# Design review: a minibinder against a DUF4286 family protein from Cytophagales

Target sequence: MIQYNLSLFFENSVEEKAILALRKIIVPEIEKQSFISRVYLFEITSHQEPDSKGFSLQCWIEPEFEKQLEIIEALVSGFLIEEFPNQHVYFPSQLKKL

Starting binder, 86 residues: SYEERKQNAADAAELSSKEARDLGGQARALRARGQSSGSLRSALAILRAFIESLARQAREEFPGDPEAEAIVRQFEESLRIVREGL

Backbone model:
């Protein structure tokens, strides 16, 4: 099992809109992908600047679908560029259980 | 296996290097315009914490291994870039 994590950061001014978009649009769109086992959404509570809100979007997949993670990054990045231009920052990370 | 764990560390170092250069470049571009971003600083702080943990684990997991020393140096270069962005 692979954990694919997107750390997502938004300006405070768009926090409520961002939470709704993540919960109501992005998570459901990821859940539709047949290669996704689980999706979780968390708030990041450490190392946060006062004018920023951070979230962890965690996708769990079987190792055989590793190349399909490009679909997830493209989906999320495209949505963020369109709905939150210049109001977001993100980076991916990929974790494997030891 | 030892070799699998070493490859995972190498892959993590490569990904971390890419993200460090991307976020660090964004920070340098903003700074050149006299601007800053709390979201970018927060992202850099979280990325720094990830890379510090990965570097520490690699040092502990592969002591005295020349290939792993190169992996650790790549993590350290990524940390330098991230810290310069902060």
């Amino acid at each position: 099992m692979i954990q694919y994590n997107l750390s997502l950061f938004f300006e405070n001014s768009v926090e409520e809109k961002a939470i709704l978009a993540l919960r109501k649009i992005i998570v459901p769109e990821i859940e539709k992908q047949s290669f996704i086992s689980r999706v979780y959404l968390f708030e990041i509570t450490s190392h946060q600047e006062p004018d920023s809100k951070g979230f962890s979007l965690q996708c769990w997949i079987e190792p055989e679908f590793e190349k399909q993670l490009e679909i997830i990054e493209a989906l999320v990045s495209g949505f963020l560029i369109e709905e939150f231009p210049n109001q977001h920052v993100y980076f991916p990370s990929q974790l494997k259980k030891l | 296996s030892y070799e699998e764990r070493k490859q995972n560390a190498a892959d993590a170092a490569e990904l971390s290097s890419k993200e460090a250069r991307d976020l660090g470049g964004q920070a340098r571009a903003l700074r050149a315009r006299g601007q800053s971003s709390g979201s970018l600083r927060s992202a850099l702080a979280i990325l720094r914490a990830f890379i510090e943990s990965l570097a520490r684990q690699a040092r502990e997991e592969f002591p005295g291994d020349p290939e792993a020393e190169a992996i650790v140096r790549q993590f350290e270069e990524s940390l330098r870039i991230v810290r310069e962005g902060l």

The site on the target was a set of strands carrying the nonpolar side chains of Phe9, Val89, Phe91 and Pro92, bordered by a more polar loop that included His47, Gln48, Glu49 and Ser52. Helix 2 of the starting binder lay across both the strands and the loop, while helix 1 met the target around Phe91 and Pro92.

All structures and binding outcomes described here were computed, not measured. Each step made one or two replacements in the binder and was compared with the parent sequence, meaning the best design up to that point.

## Helix 2 across the strands and the loop

In step 1, lysine in place of Gly38 and isoleucine in place of Ala43 were together predicted to be highly detrimental to binding. Gly38 had only grazed the target's loop, whereas Ala43 had nestled against the target's Phe9, Val89 and Phe91. The variant could not be placed reliably on the target. A branched side chain may have been too large for the alanine's space, although the lysine could also have contributed.

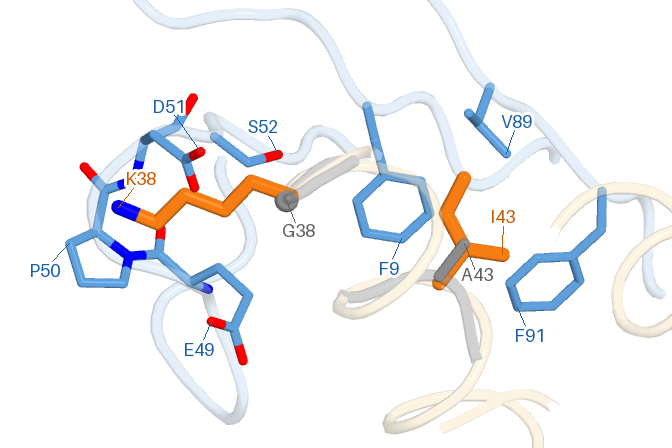
Isoleucine in place of Ala43 and lysine in place of Gly38, overlaid on the parent's pose near target Phe9, Glu49, Val89 and Phe91, with old side chains gray, new ones orange and target residues blue. Each close-up shows one of several predicted models, with close polar atoms joined by dashes; the description keeps to bonds found in a majority of the models.

Once step 2 introduced isoleucine in place of Leu15 and histidine in place of Arg41, the design became a weaker binder in the prediction. Arg41 had formed a salt bridge with the target's Glu49, which the shorter, largely uncharged histidine reduced to a hydrogen bond. Position 15, on helix 1, only brushed the target with either residue, so the lost charge pairing seemed the likelier cause.

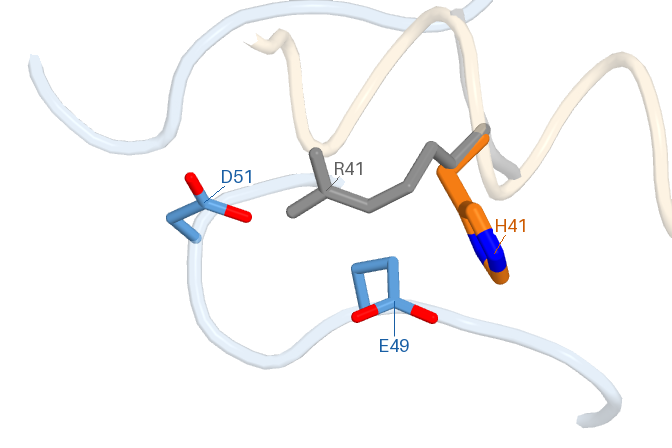
Histidine in place of Arg41, beside target Glu49 and Asp51.

For proline in place of Ser39, in step 3, the computed verdict was favorable. The serine had made hydrogen bonds to the target's Ser52 and the backbone of Phe10. Proline gave these up, but its ring rested against target Phe9, Phe10, Glu11, Ser52 and Val89, and its rigidity may have suited this early part of helix 2. Elsewhere, the binder's Ser42 gained a hydrogen bond to target Ser52, and its Arg5 reached target Leu98. Pro39 was carried forward.

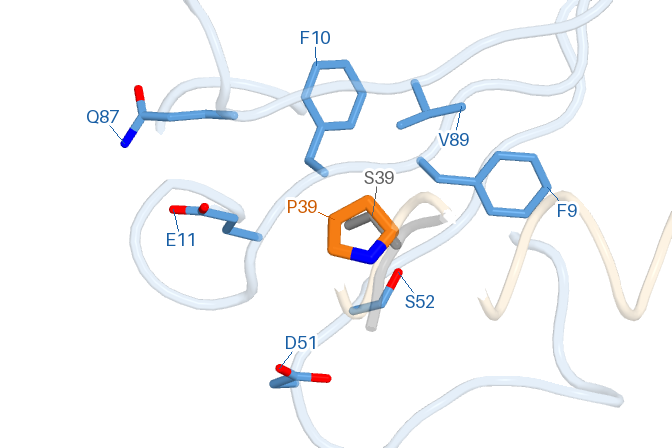
Proline in place of Ser39, among target Phe9, Phe10, Glu11, Ser52 and Val89.

## Both helices around the target's Phe91, and the neighboring loop

In step 4, histidine in place of Glu19 was predicted to weaken binding. Both side chains reached from helix 1 to the target's Phe91 and Pro92, and histidine added a hydrogen bond to the Pro92 backbone. The contacts alone did not explain the decline.

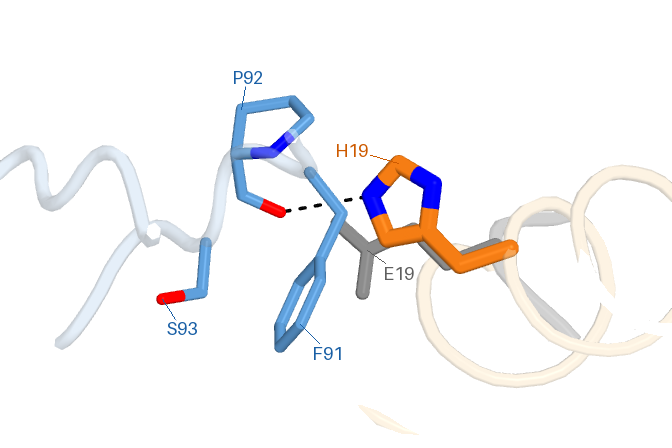
Histidine in place of Glu19, beside target Phe91, Pro92 and Ser93.

With isoleucine in place of Pro39 and lysine in place of Ala43, in step 5, modelled affinity fell far below that of the parent sequence. No dependable bound arrangement emerged. The pair removed the proline ring and put a long, charged side chain where a methyl group had met nonpolar target residues, and either change could have been costly.

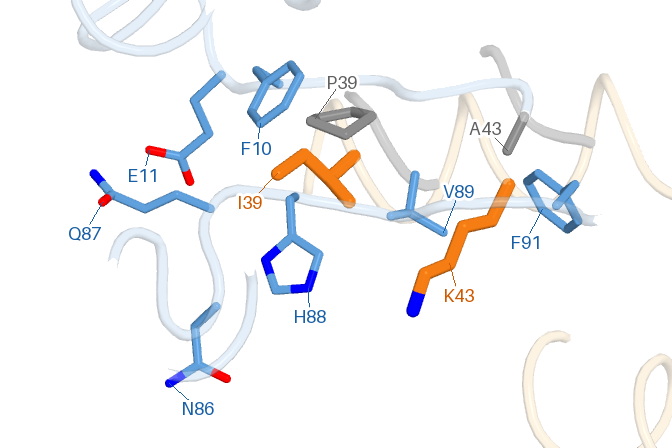
Isoleucine in place of Pro39 and lysine in place of Ala43, with target Phe10, Glu11, Val89 and Phe91.

Applied together in step 6, asparagine in place of Glu19 and arginine in place of Ala45 were predicted to be highly beneficial. Asn19 stayed against the target's Phe91 and formed a hydrogen bond to the backbone of Pro92. Ala45 had scarcely reached the target's His47, but arginine was long enough to lie against it and form a salt bridge with target Glu49. Both gains were chemically plausible, and this step could not divide the credit. Both replacements entered the parent sequence.

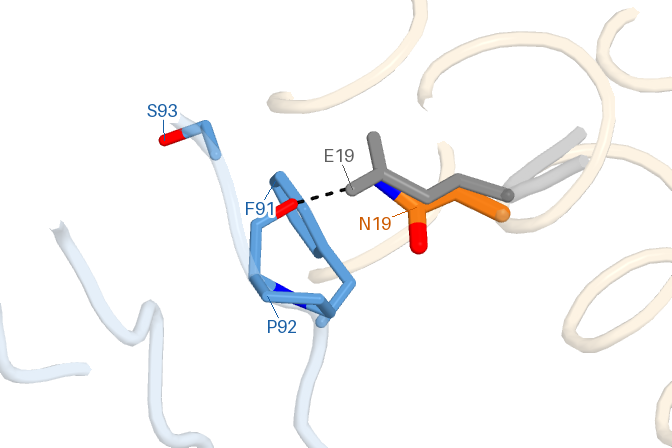
Asparagine in place of Glu19, beside target Phe91, Pro92 and Ser93.

After step 7 introduced phenylalanine in place of Pro39 and glutamine in place of Arg45, predicted binding was neither tighter nor weaker. The aromatic ring left the target's Ser52 and reached its Gln87 and His88. Gln45 held target Glu49 by a hydrogen bond instead of a salt bridge, and the binder's Ala43 lost touch with target Val89 and Phe91. Gains and losses may have cancelled, and the parent sequence was retained.

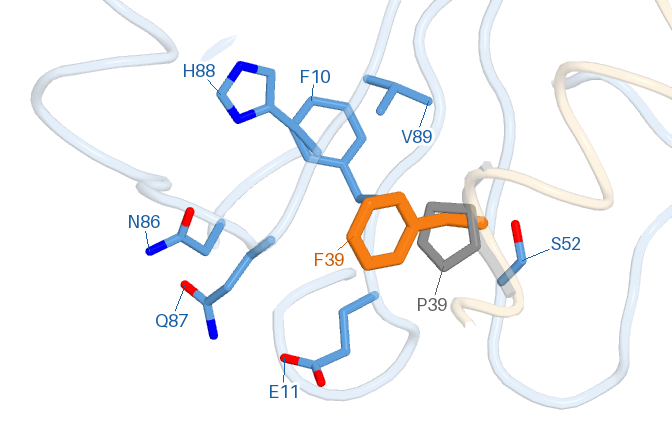
Phenylalanine in place of Pro39, near target Phe10, Glu11, Gln87, His88 and Val89.

For step 8, lysine in place of Ala43 with phenylalanine in place of Arg45, the predicted verdict was strongly unfavorable. The variant had no trustworthy position on the target. Lysine again brought bulk and charge to a nonpolar spot, which made it a suspect, but phenylalanine also could not supply the arginine's salt bridge to target Glu49.

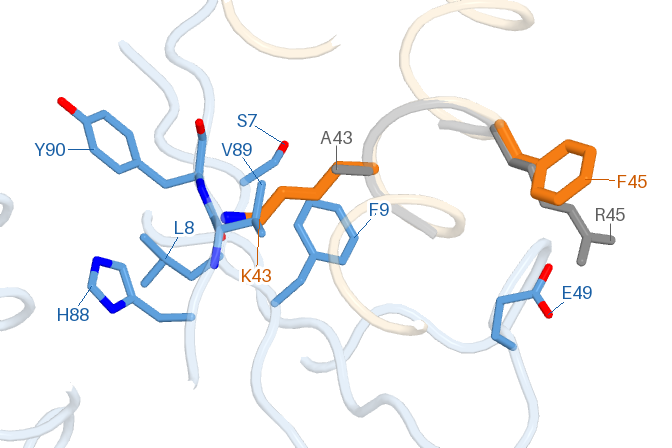
Lysine in place of Ala43 and phenylalanine in place of Arg45, overlaid on the parent's pose near target Phe9, Glu49 and Val89.

In step 9, glutamine in place of Leu23 and serine in place of Arg45 were predicted to weaken binding greatly. Leu23 had leaned on the target's Phe91, which the polar glutamine only skimmed. Ser45 lost the salt bridge to target Glu49 and hardly reached His47. Each helix thus gave up some of its hold, and both losses probably mattered.

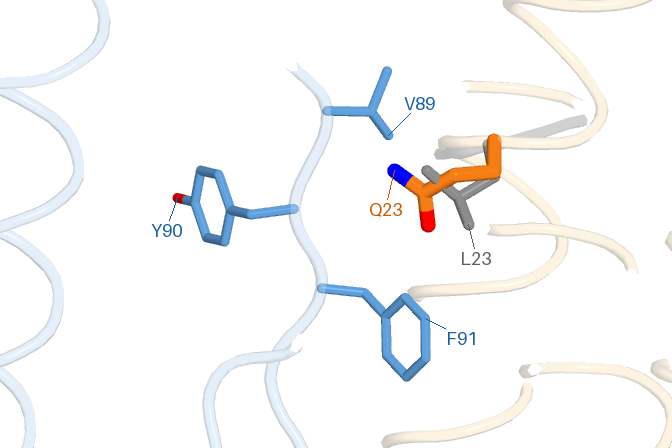
Glutamine in place of Leu23, near target Val89, Tyr90 and Phe91.

With aspartate in place of Asn19, in step 10, computed affinity was on par with the parent sequence. Aspartate lay against the target's Phe91 and Pro92 without the backbone hydrogen bond. Since the two residues are nearly the same size, this suggested that a short side chain mattered more here than that bond or the absence of charge. Asn19 stayed.

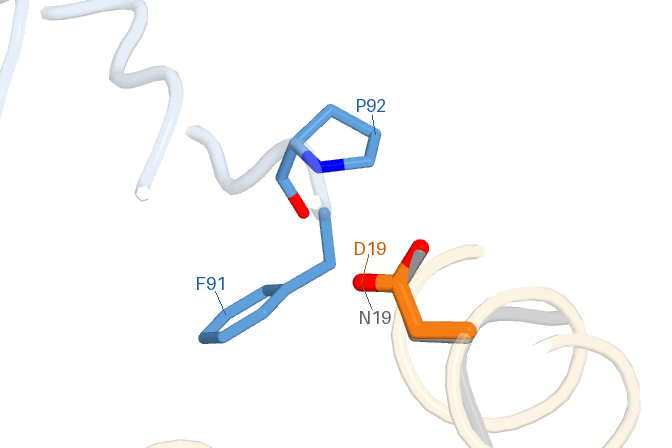
Aspartate in place of Asn19, beside target Phe91 and Pro92.

## The target's loop from Ser46 to Ser52

In step 11, histidine in place of Ser42 was predicted to benefit binding. Serine had touched the target's Phe9 and Gln48 and made hydrogen bonds to Ser52 and the Glu49 backbone. Histidine kept the Ser52 bond, exchanged the Glu49 bond for bonds to the backbone of target Ser46 and His47, and lay along more of the loop. The binder's Arg45 also gained a hydrogen bond to the target's Gln48 backbone. A larger polar residue apparently filled this space better, and His42 was carried forward.

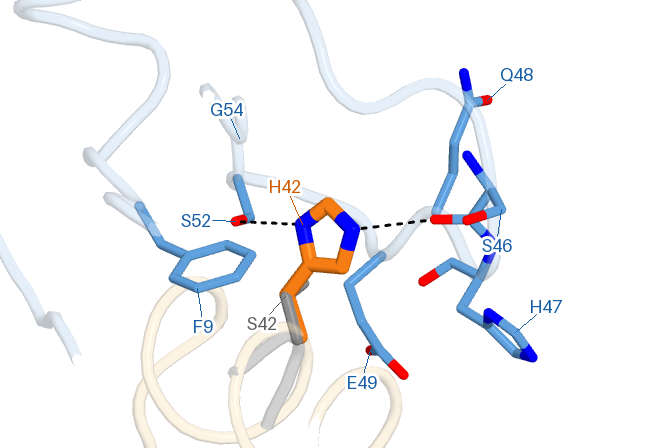
Histidine in place of Ser42, among target Phe9, Ser46, His47, Gln48, Glu49 and Ser52.

Once step 12 put proline in place of Gly38 and alanine in place of His42, the design was expected to bind more weakly. Pro38 gained contact with the target's Asp51, but Ala42 kept only target Phe9 and Glu49 as neighbors and made none of the histidine's hydrogen bonds. The binder's Pro39, Ala43 and Arg45 also lost contacts. The weaker grip on the loop was a likely cause, though the proline may have shifted the helix.

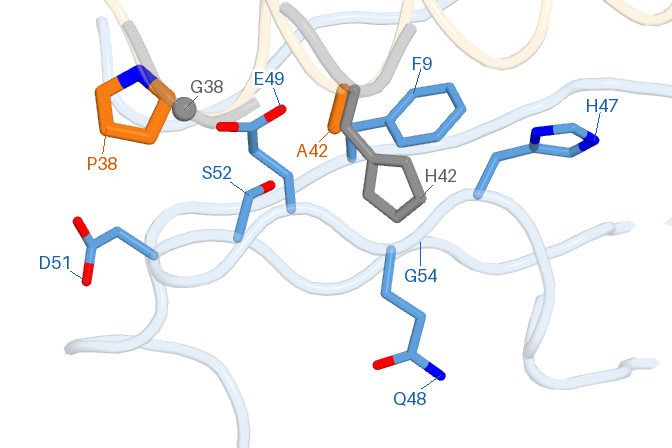
Alanine in place of His42 and proline in place of Gly38, near target Phe9, His47, Glu49, Asp51 and Ser52.

## Polar side chains at the target's Pro92 and loop

For glutamine in place of Asn19, in step 13, the computed verdict was strongly unfavorable. Longer by one methylene group, glutamine touched the target's Pro92 but lost both the backbone hydrogen bond and the contact with Phe91. The binder's Arg5, Leu15 and His42 also parted from target Leu98, Pro92 and Gln48, respectively, suggesting that the extra length disturbed the seating of the whole binder.

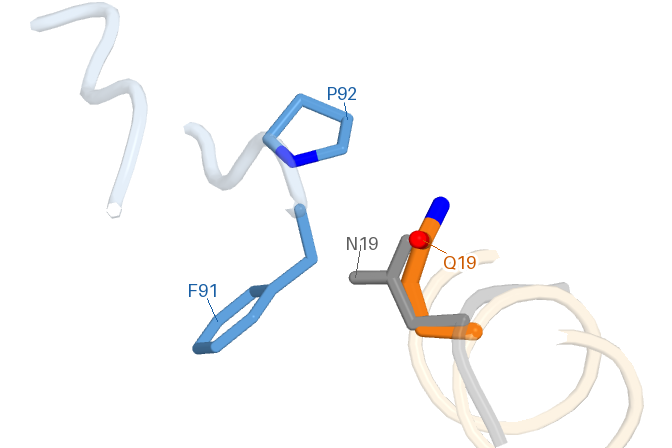
Glutamine in place of Asn19, beside target Phe91 and Pro92.

In step 14, glutamine in place of His42 was predicted to leave binding essentially unchanged. Its amide reproduced the hydrogen bonds to the target's Ser52 and the backbone of Ser46 and His47, and only the contact with Gln48 went missing. Reach and hydrogen bonding therefore seemed to count for more than the ring itself. His42 remained in the parent sequence.

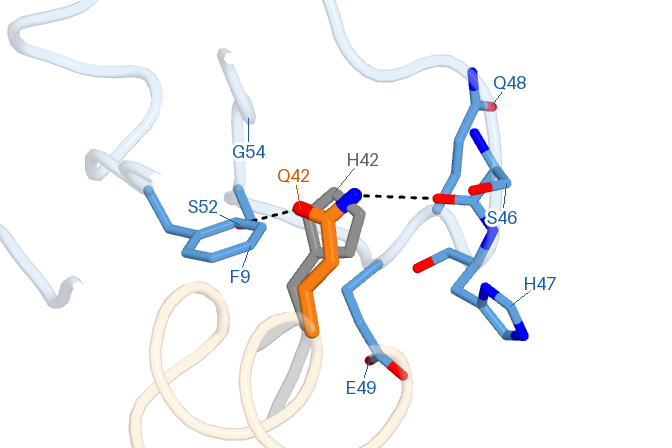
Glutamine in place of His42, among target Phe9, Ser46, His47, Glu49 and Ser52.

## The target's strand from Val89 to Pro92

With glutamate in place of Asn19 and phenylalanine in place of Leu40, in step 15, modelled affinity declined sharply. Glutamate lay against the target's Phe91 and Pro92 without the backbone hydrogen bond, while position 40 met target Val89 with either side chain. The result fitted a preference for a short residue at position 19, but a penalty from the bulkier Phe40 could not be excluded.

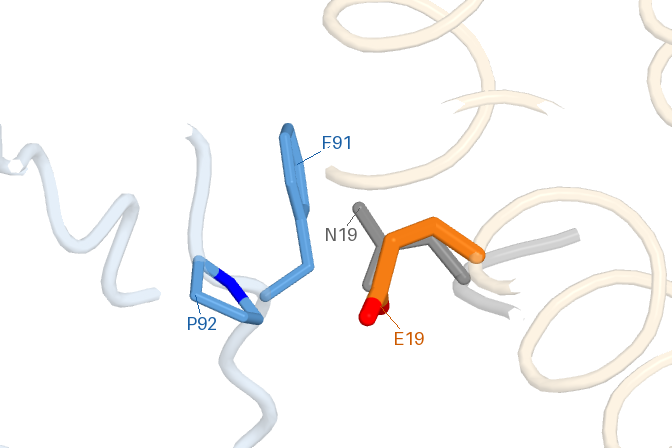
Glutamate in place of Asn19, beside target Phe91 and Pro92.

In step 16, histidine in place of Asn19 and tryptophan in place of Gln26 were predicted to be very detrimental. Histidine kept the hydrogen bond to the target's Pro92 backbone, and tryptophan settled on target Val89, which Gln26 had only grazed. However, the binder's Leu15 came away from target Pro92 and Ser93. The larger residues may have displaced helix 1, and the hydrogen bond was evidently not enough to compensate.

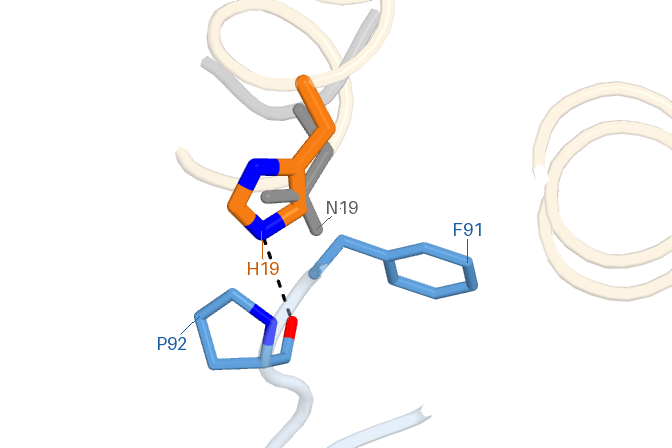
Histidine in place of Asn19, beside target Phe91 and Pro92.

## Helix 2 against the target's Phe9 and Phe10

When step 17 introduced asparagine in place of Pro39, the design became a weaker predicted binder. Asparagine kept most of the proline's neighbors and added hydrogen bonds to the target's Ser52 and the backbone of Phe10 and Gln87. As with serine, polar bonds here did not match proline, perhaps because they offered less than a rigid, nonpolar ring.

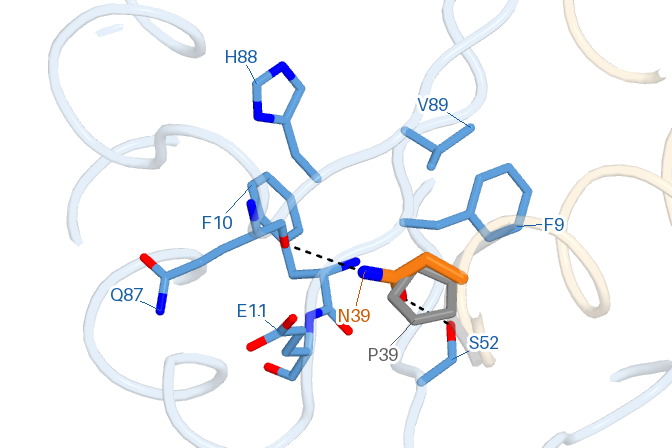
Asparagine in place of Pro39, among target Phe9, Phe10, Ser52, Gln87 and Val89.

For step 18, leucine in place of Pro39 with arginine in place of Phe50, the predicted verdict was unfavorable. Leucine retained the proline's contacts and extended to the target's Gln87 and His88. Phe50 had rested on target Ser93 and Leu95, whereas arginine formed a hydrogen bond to Ser93 and lost Leu95. The cost could have come from that missing nonpolar contact, from the loss of proline's rigidity, or from both.

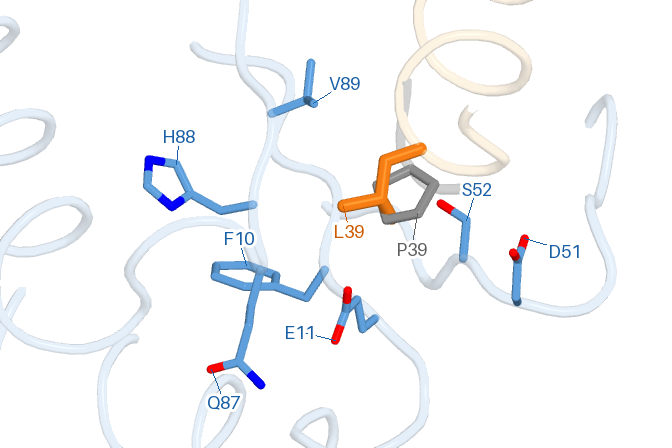
Leucine in place of Pro39, near target Phe10, Glu11, Ser52, Gln87, His88 and Val89.

In step 19, glutamate in place of Ala43 was predicted to weaken binding severely. Alanine had sat against the target's Phe9 and Phe91, and with glutamate no reliable complex was obtained. This lone replacement showed that position 43 was sensitive in its own right, probably because a larger, charged group could not be buried against those rings.

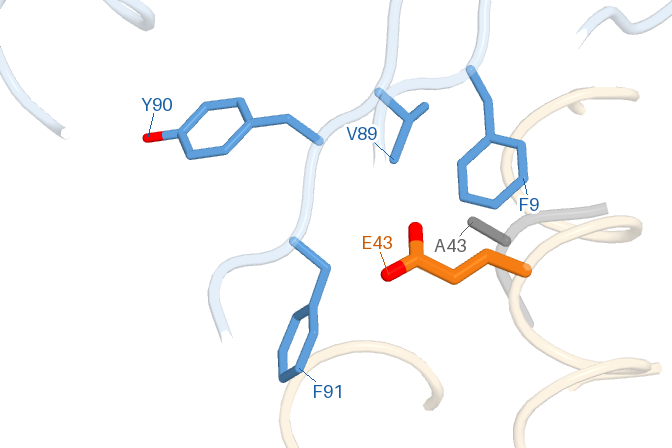
Glutamate in place of Ala43, near target Phe9, Val89, Tyr90 and Phe91.

## The interface as a whole

The best design came from step 11 and was predicted to bind far better than the starting binder, from which it differed by Asn19, Pro39, His42 and Arg45.

Final sequence: SYEERKQNAADAAELSSKNARDLGGQARALRARGQSSGPLRHALRILRAFIESLARQAREEFPGDPEAEAIVRQFEESLRIVREGL

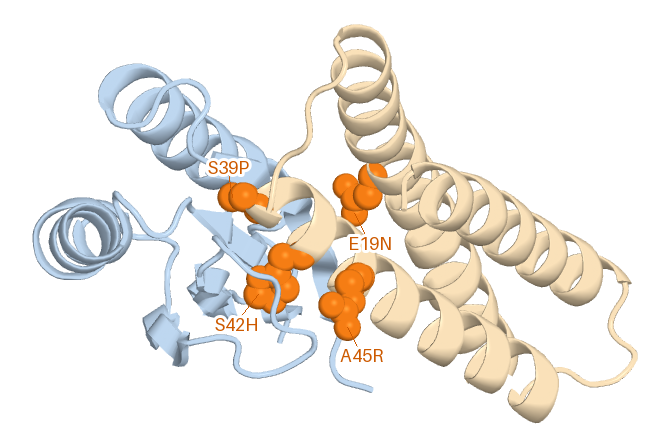
The final complex, with the target pale blue, the binder pale orange and the side chains that differ from the start shown as orange spheres.

The predictions favored a nonpolar center over the target's Phe9, Val89 and Phe91, supplied by the binder's Leu23, Pro39, Leu40, Ala43, Ile46 and Leu47, with Phe50 extending it to target Leu95. Ile46 and Leu47 were never varied, so their roles rested on contacts alone. Every variant with something larger than alanine at position 43 fared much worse. At position 39, proline outperformed serine and asparagine, while phenylalanine drew level in a paired replacement.

Around that center, the predictions favored a short asparagine or aspartate at binder position 19, and histidine or glutamine at position 42 to reach the backbone of the target's loop. They also supported arginines at positions 41 and 45 facing target Glu49, although neither was tested alone. They argued against longer residues at position 19, bulk or charge at position 43, and small side chains at positions 42 and 45. An added hydrogen bond was not by itself a dependable sign of better predicted binding.